A helical minibinder for a hemerythrin-like protein

A methionine on the target's surface touches all three helices of the starting binder. It belongs to a long, mostly helical site on a hemerythrin-like domain-containing protein from a Deltaproteobacteria bacterium. Every structure and binding outcome here is computed, and none is measured.

Target: MTSFDALESAHRDIVPRLQMLCDAVRDAGEKDQLVFFDEIRVRIEKAHSVDELLEPFMALSTSAFRGFAMNWESIAILDEVLETSSHISEILARGEETVH

Starting binder: QRSDDREKKFYKLIISLLVELLEEAKKERRRERRRRRRRDEDEDDDDDDDDDEEEERRRRRKWRKLLKELPKLLKKSGKNPTLFHRLLQ

That methionine is target M58. The binder's first helix runs along the site, its second crosses target M58, T62 and F65, and its third lies by target E55. Each round makes two changes to the binder and compares the result with the incumbent, the best design so far.

Round 1 changes L to Y at position 18 and L to F at position 70, and likely loses badly to the incumbent on predicted binding. Both leucines sit against target M58, with L18 also reaching target F57 and S89. The variant has no reliable pose. Rings may crowd this patch, but either change could be responsible.

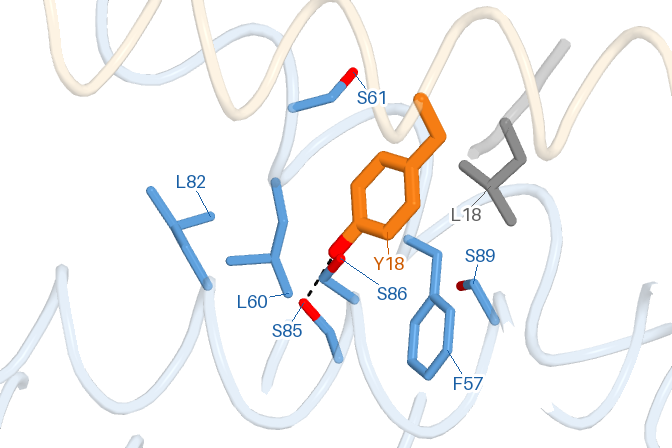
L to Y at position 18 near target F57, S61 and S89, with the old side chain gray, the new one orange and target residues blue. Each close-up shows one of several predicted models, with close polar atoms joined by dashes; the text goes by what most predictions agree on, which may be fewer bonds.

In round 2, our model suggests that L to Q at position 21 with E to W at position 24 hinders recognition of the target. In the first helix, Q21 rests on target M58, which leucine only grazed, while W24 gives up a faint touch on target F65. Placing an amide against methionine may be costly, though the contacts leave the cause unclear.

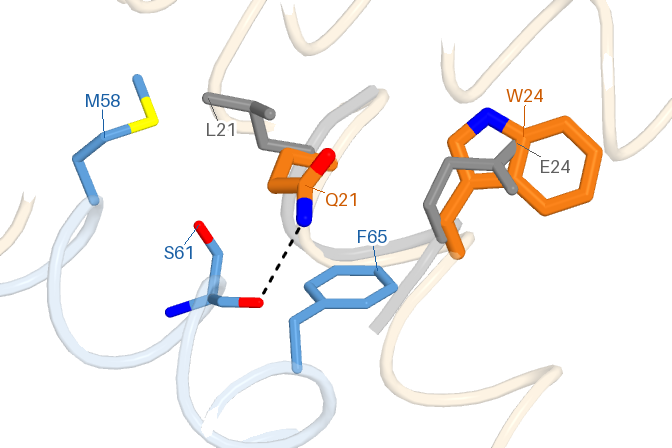
L to Q at position 21 and E to W at position 24, with target M58, S61 and F65.

Round 3, K to N at position 12 with A to M at position 25, is predicted to bind far worse than the incumbent. Binder K12 lies against target E97, and A25 fits against target S61 and L82. No dependable pose emerges, perhaps because methionine needs more room than alanine's niche offers.

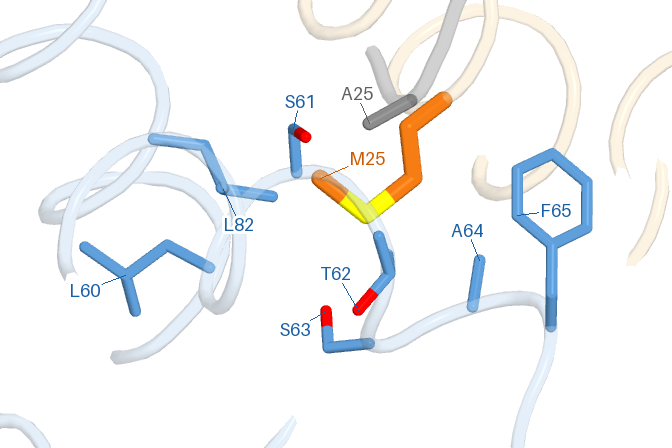
A to M at position 25, with target S61, A64, F65 and L82.

Round 4, R to N at position 36 with L to M at position 88, likely ties on computed binding. The shorter N36 loses arginine's hydrogen bond to the target M70 backbone and only brushes target W72 and I75. In the third helix, M88 keeps leucine's contact with target T62. That hydrogen bond seems dispensable, and the incumbent stays.

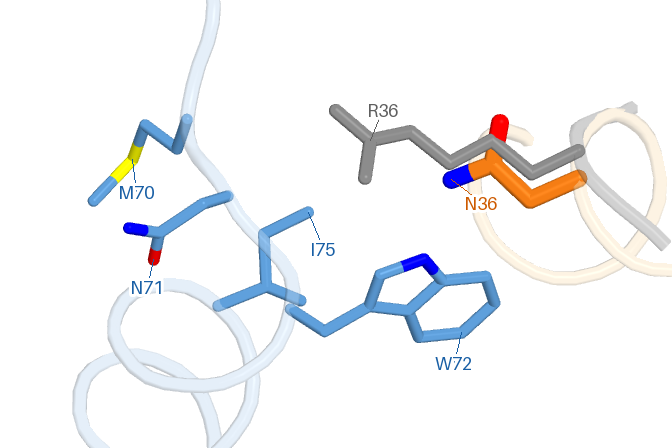
R to N at position 36, with target M70, W72 and I75.

Our model suggests that round 5, E to R at position 24 with F to V at position 84, leaves recognition about the same. Position 24 hardly reaches target F65 with either charge. In the third helix, V84 retains the contacts with target E55 and M58 and adds a backbone hydrogen bond to E55, so a ring appears unnecessary. Neither change is kept.

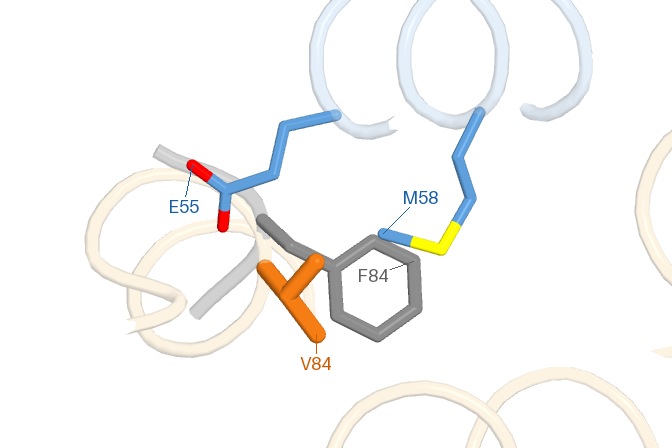
F to V at position 84, with target E55 and M58.

Relative to the incumbent, round 6, L to A at position 18 with L to V at position 21, is expected to bind far worse. Both side chains shrink beside target M58, and the complex cannot be placed with confidence. Since L21 makes only light contact, a hollow left by L18 is the more plausible cause.

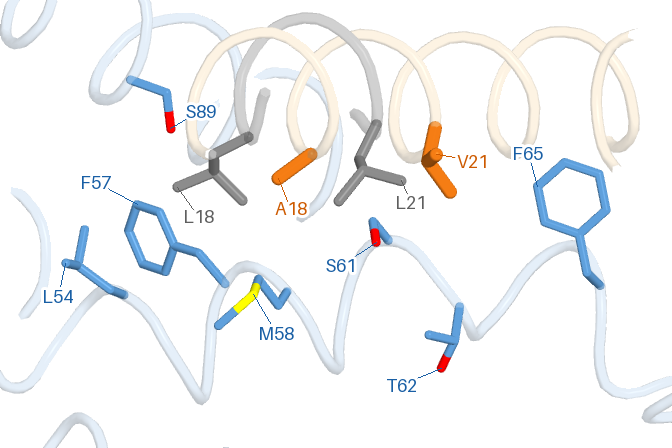
L to A at position 18 and L to V at position 21, laid onto the earlier pose, with target F57, M58 and S61.

Round 7, R to K at position 29 with L to H at position 67, likely loses on modelled binding. Binder K29 still lies on target A64 and I75 but lacks arginine's salt bridge to target D79. In the second helix, the more polar H67 nearly lets go of target T62. Binder K26 also loses its hydrogen bond to target S86, so several losses could contribute.

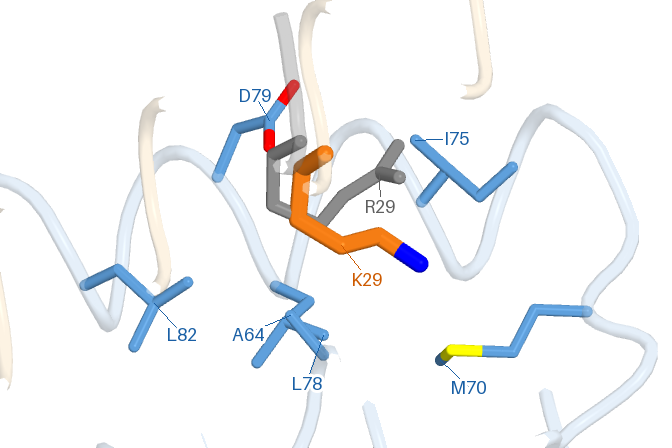
R to K at position 29, with target A64, I75, L78 and D79.

In round 8, our model suggests that R to M at position 29 with L to P at position 83 hardly affects recognition. Binder M29 touches target A64, I75 and L78 without a salt bridge. Binder P83 gives up leucine's packing on target R43 and P56 and, having no amide hydrogen, its backbone bond to target E55. The incumbent stays, but the tie suggests that the lost salt bridge alone does not explain round 7.

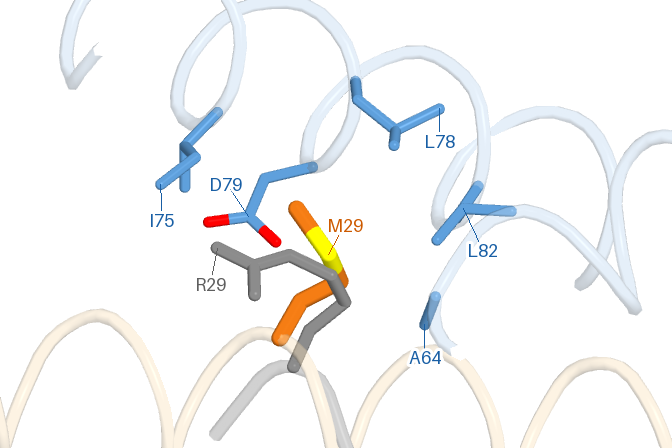
R to M at position 29, with target A64, I75, L78 and D79.

Round 9, K to I at position 12 with L to Q at position 18, is predicted to bind worse than the incumbent. Binder I12 leaves target E97 and just brushes A93. Binder Q18 trades target F57 and M58 for hydrogen bonds to target S61, S85 and the S86 backbone. Those bonds may not repay the lost hydrophobic packing.

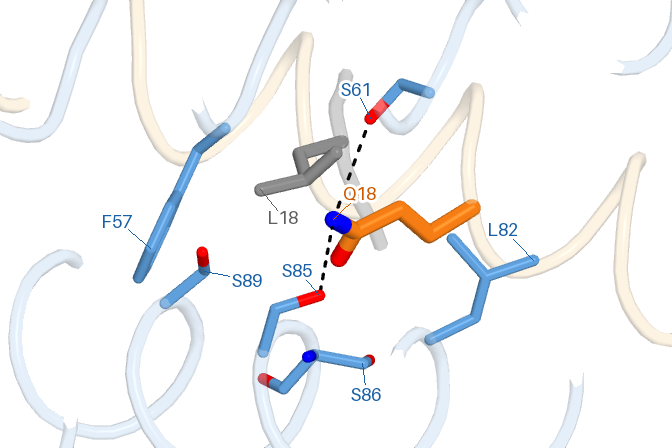
L to Q at position 18, with the old binder laid onto the new pose, near target F57, S61, S85 and S86.

Round 10, F to N at position 84 with L to Q at position 88, likely loses on computed binding. Neither amide holds the target, whereas the old side chains covered target E55, M58 and T62. Binder K79 loses its salt bridge to target D51, and binder T82 and L83 lose their backbone bonds to target E55. The third helix seems to need some hydrophobic anchoring.

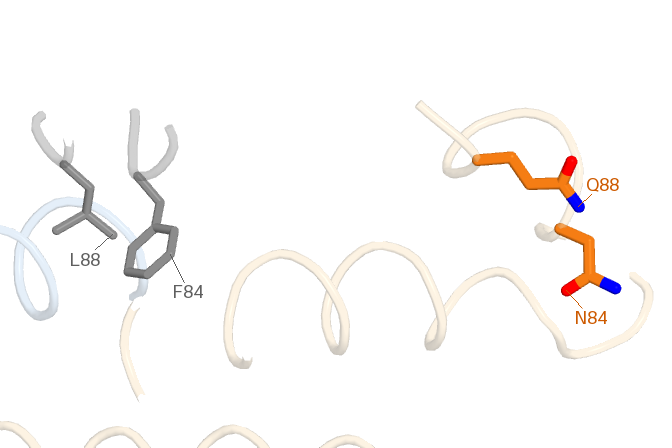
F to N at position 84 and L to Q at position 88, with the old binder laid onto the new pose and no target residue near enough to draw.

Our model suggests that round 11, K to L at position 12 with L to F at position 18, severely hinders recognition. No trustworthy pose shows what replaces the contacts with target E97, F57 and M58. Larger, smaller and polar replacements for L18 have now all fared poorly. Each came with another change, but the pattern suggests a pocket fitted to leucine.

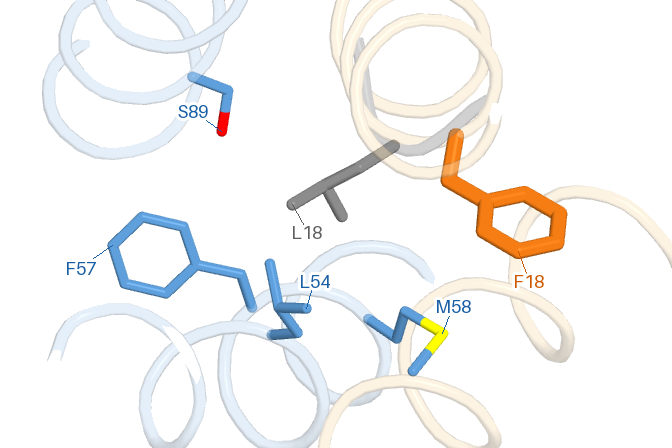
L to F at position 18, laid onto the earlier pose, with target L54, F57, M58 and S89.

Relative to the incumbent, round 12, L to V at position 22 with L to I at position 87, is expected to bind worse. Binder V22 keeps target S86 but no longer reaches S61 or S85. Binder I87 moves from target F36 to A59 and loses the backbone bond to target R66. Branching close to the backbone may cost reach at either position.

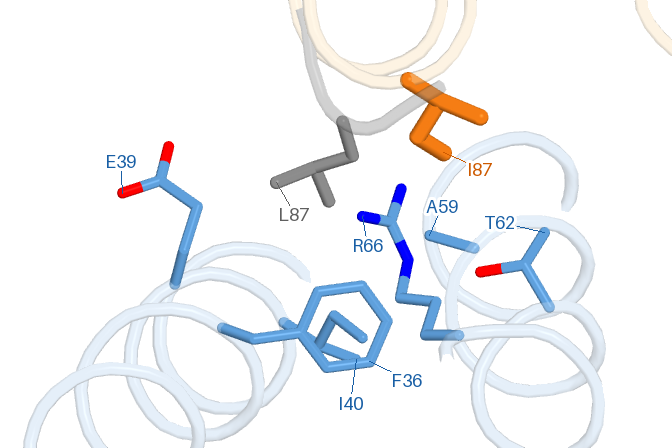
L to I at position 87, with target F36, A59 and R66.

Round 13, E to I at position 32 with W to F at position 63, likely wins on predicted binding. Binder I32 grazes target A64, where glutamate had no lasting contact. In the second helix, F63 keeps target T62 and F65 and adds S61. The smaller ring may seat better, and removing an acid may suit this acidic target. Both changes pass into the new incumbent.

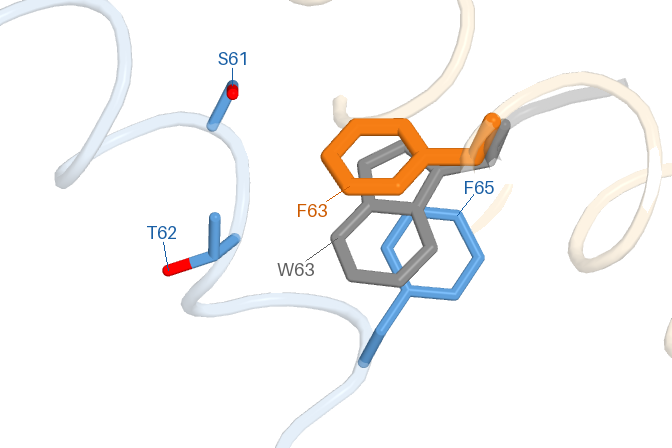
W to F at position 63, with target S61, T62 and F65.

In round 14, our model suggests that D to E at position 40 with K to L at position 79 makes little difference to recognition. Either acid at position 40 only skims target W72. Binder L79, in the loop before the third helix, stays against target D51 without lysine's salt bridge, which may be too exposed to matter much. The incumbent stands.

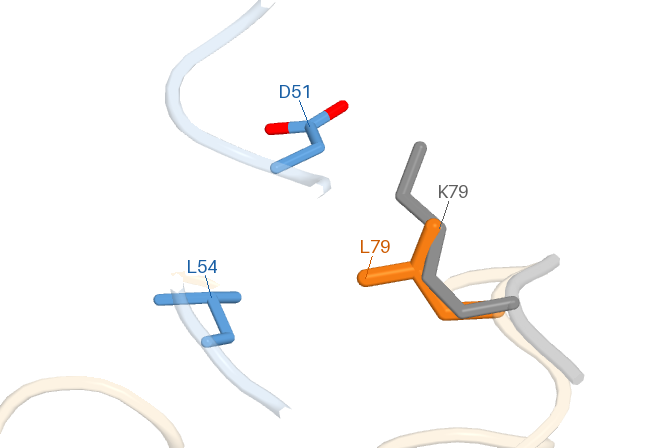
K to L at position 79, with target D51 and L54.

Round 15, D to E at position 40 with L to A at position 70, is predicted to bind better than the incumbent, and both changes are kept. Binder E40 has no stable contact here. Binder A70 still touches target M58, and L21 now settles against it too. Since E40 also featured in a tie, alanine is the likelier contributor, perhaps by letting the helices sit closer.

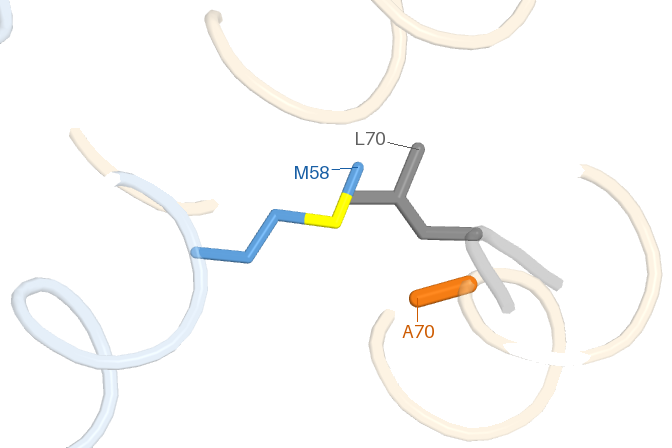
L to A at position 70, with target M58.

Round 16, R to K at position 33 with L to I at position 88, likely wins on modelled binding, and both changes join the incumbent. Binder K33 preserves the salt bridge to target D79 and adds packing on target W72 and I75, while I88 stays on target T62. Binder Y11 gains a hydrogen bond to the target D51 backbone as F84 loses one to target E55. Lysine's combination of charge and packing may help, though it is not tested alone.

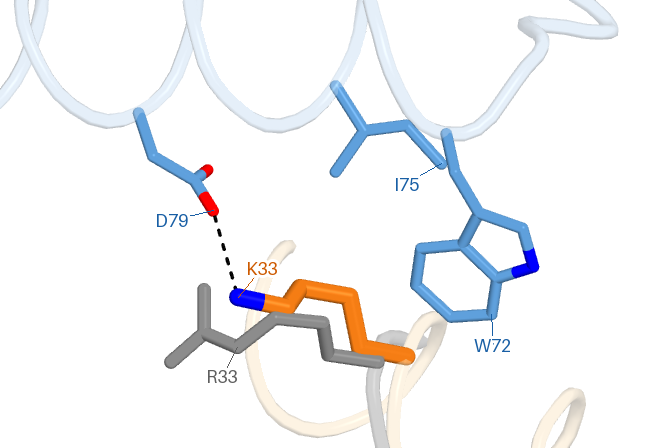
R to K at position 33, with target W72, I75 and D79.

Our model suggests that round 17, R to K at position 36 with K to L at position 79, leaves recognition much as it is. Binder K36 keeps the contacts with target M70 and W72 and adds I75, while L79 again forgoes the salt bridge to target D51. Both positions look tolerant, and the incumbent stays.

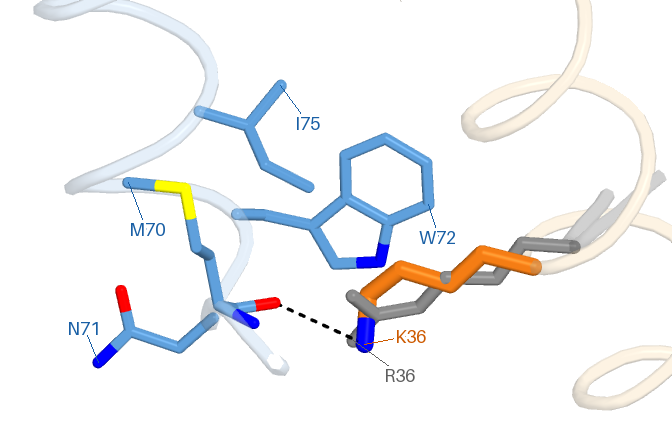
R to K at position 36, with target M70, W72 and I75.

Relative to the incumbent, round 18, A to M at position 25 with L to M at position 67, is expected to bind far worse. Binder M67 keeps target T62, and M25 spreads beyond target S61 onto T62, A64, F65 and L82. Meanwhile binder K33 leaves target I75, and R60 loses a hydrogen bond to the target F65 backbone. Taken with round 3, this suggests that M25 acts as a wedge despite its wider contacts.

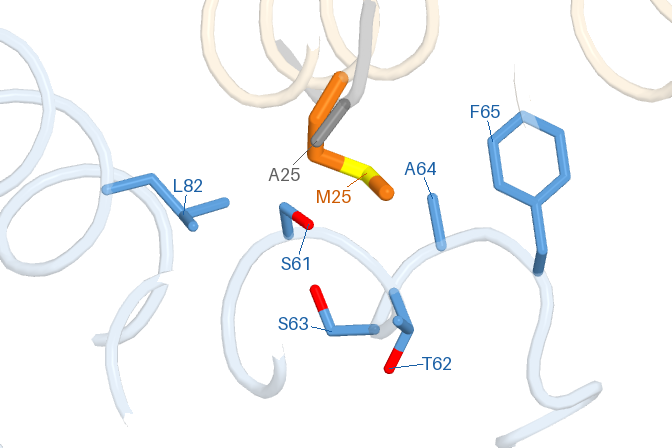
A to M at position 25, with target S61, T62, A64, F65 and L82.

Round 19, K to L at position 33 with A to L at position 70, likely loses badly on predicted binding. Binder L33 keeps target W72 and I75 but cannot pair with D79, and L70 restores bulk against target M58. Binder L18 slips off target S89, and R29 off target A64 and L82. Lost charge, renewed crowding or both could be responsible.

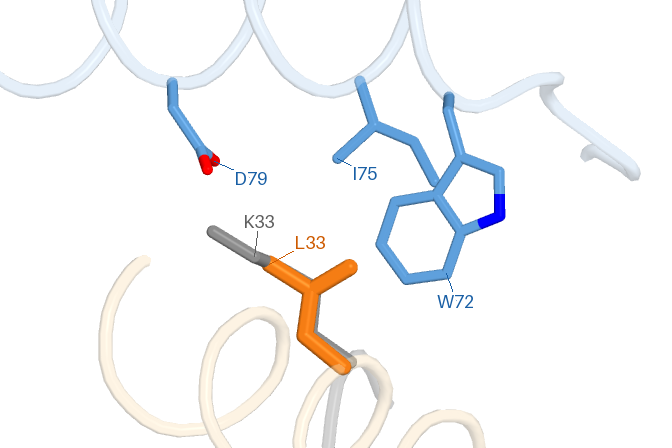
K to L at position 33, with target W72, I75 and D79.

The best design overall comes from round 16. It carries I32, K33, E40, F63, A70 and I88, has a confidently modelled interface, and is predicted to bind far better than the start.

Final binder: QRSDDREKKFYKLIISLLVELLEEAKKERRRIKRRRRRREEDEDDDDDDDDDEEEERRRRRKFRKLLKEAPKLLKKSGKNPTLFHRLIQ

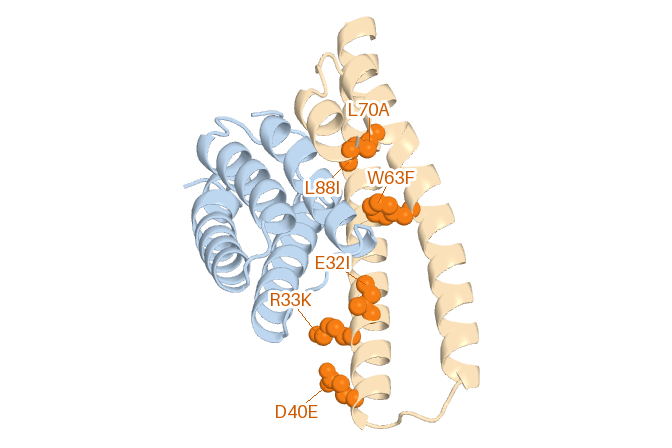
The final complex, with the target pale blue, the binder pale orange and the side chains that differ from the start as orange spheres.

Although no change was tested alone, the predictions favor a closely fitted hydrophobic core. That means leucine at binder position 18 against target F57 and M58, leucine at 22 along the target's serines, and alanine at 25 and 70. They also favor phenylalanine at 63 by target F65, and hydrophobic side chains at 67, 84 and 88 over target M58 and T62. At 33 they favor lysine, which packs on target W72 and I75 while pairing with D79. Binder positions 36 and 79 appear more forgiving. The changes to avoid, on these predictions, are replacing L18, adding bulk at 25 or 70, and making the third helix's anchors polar.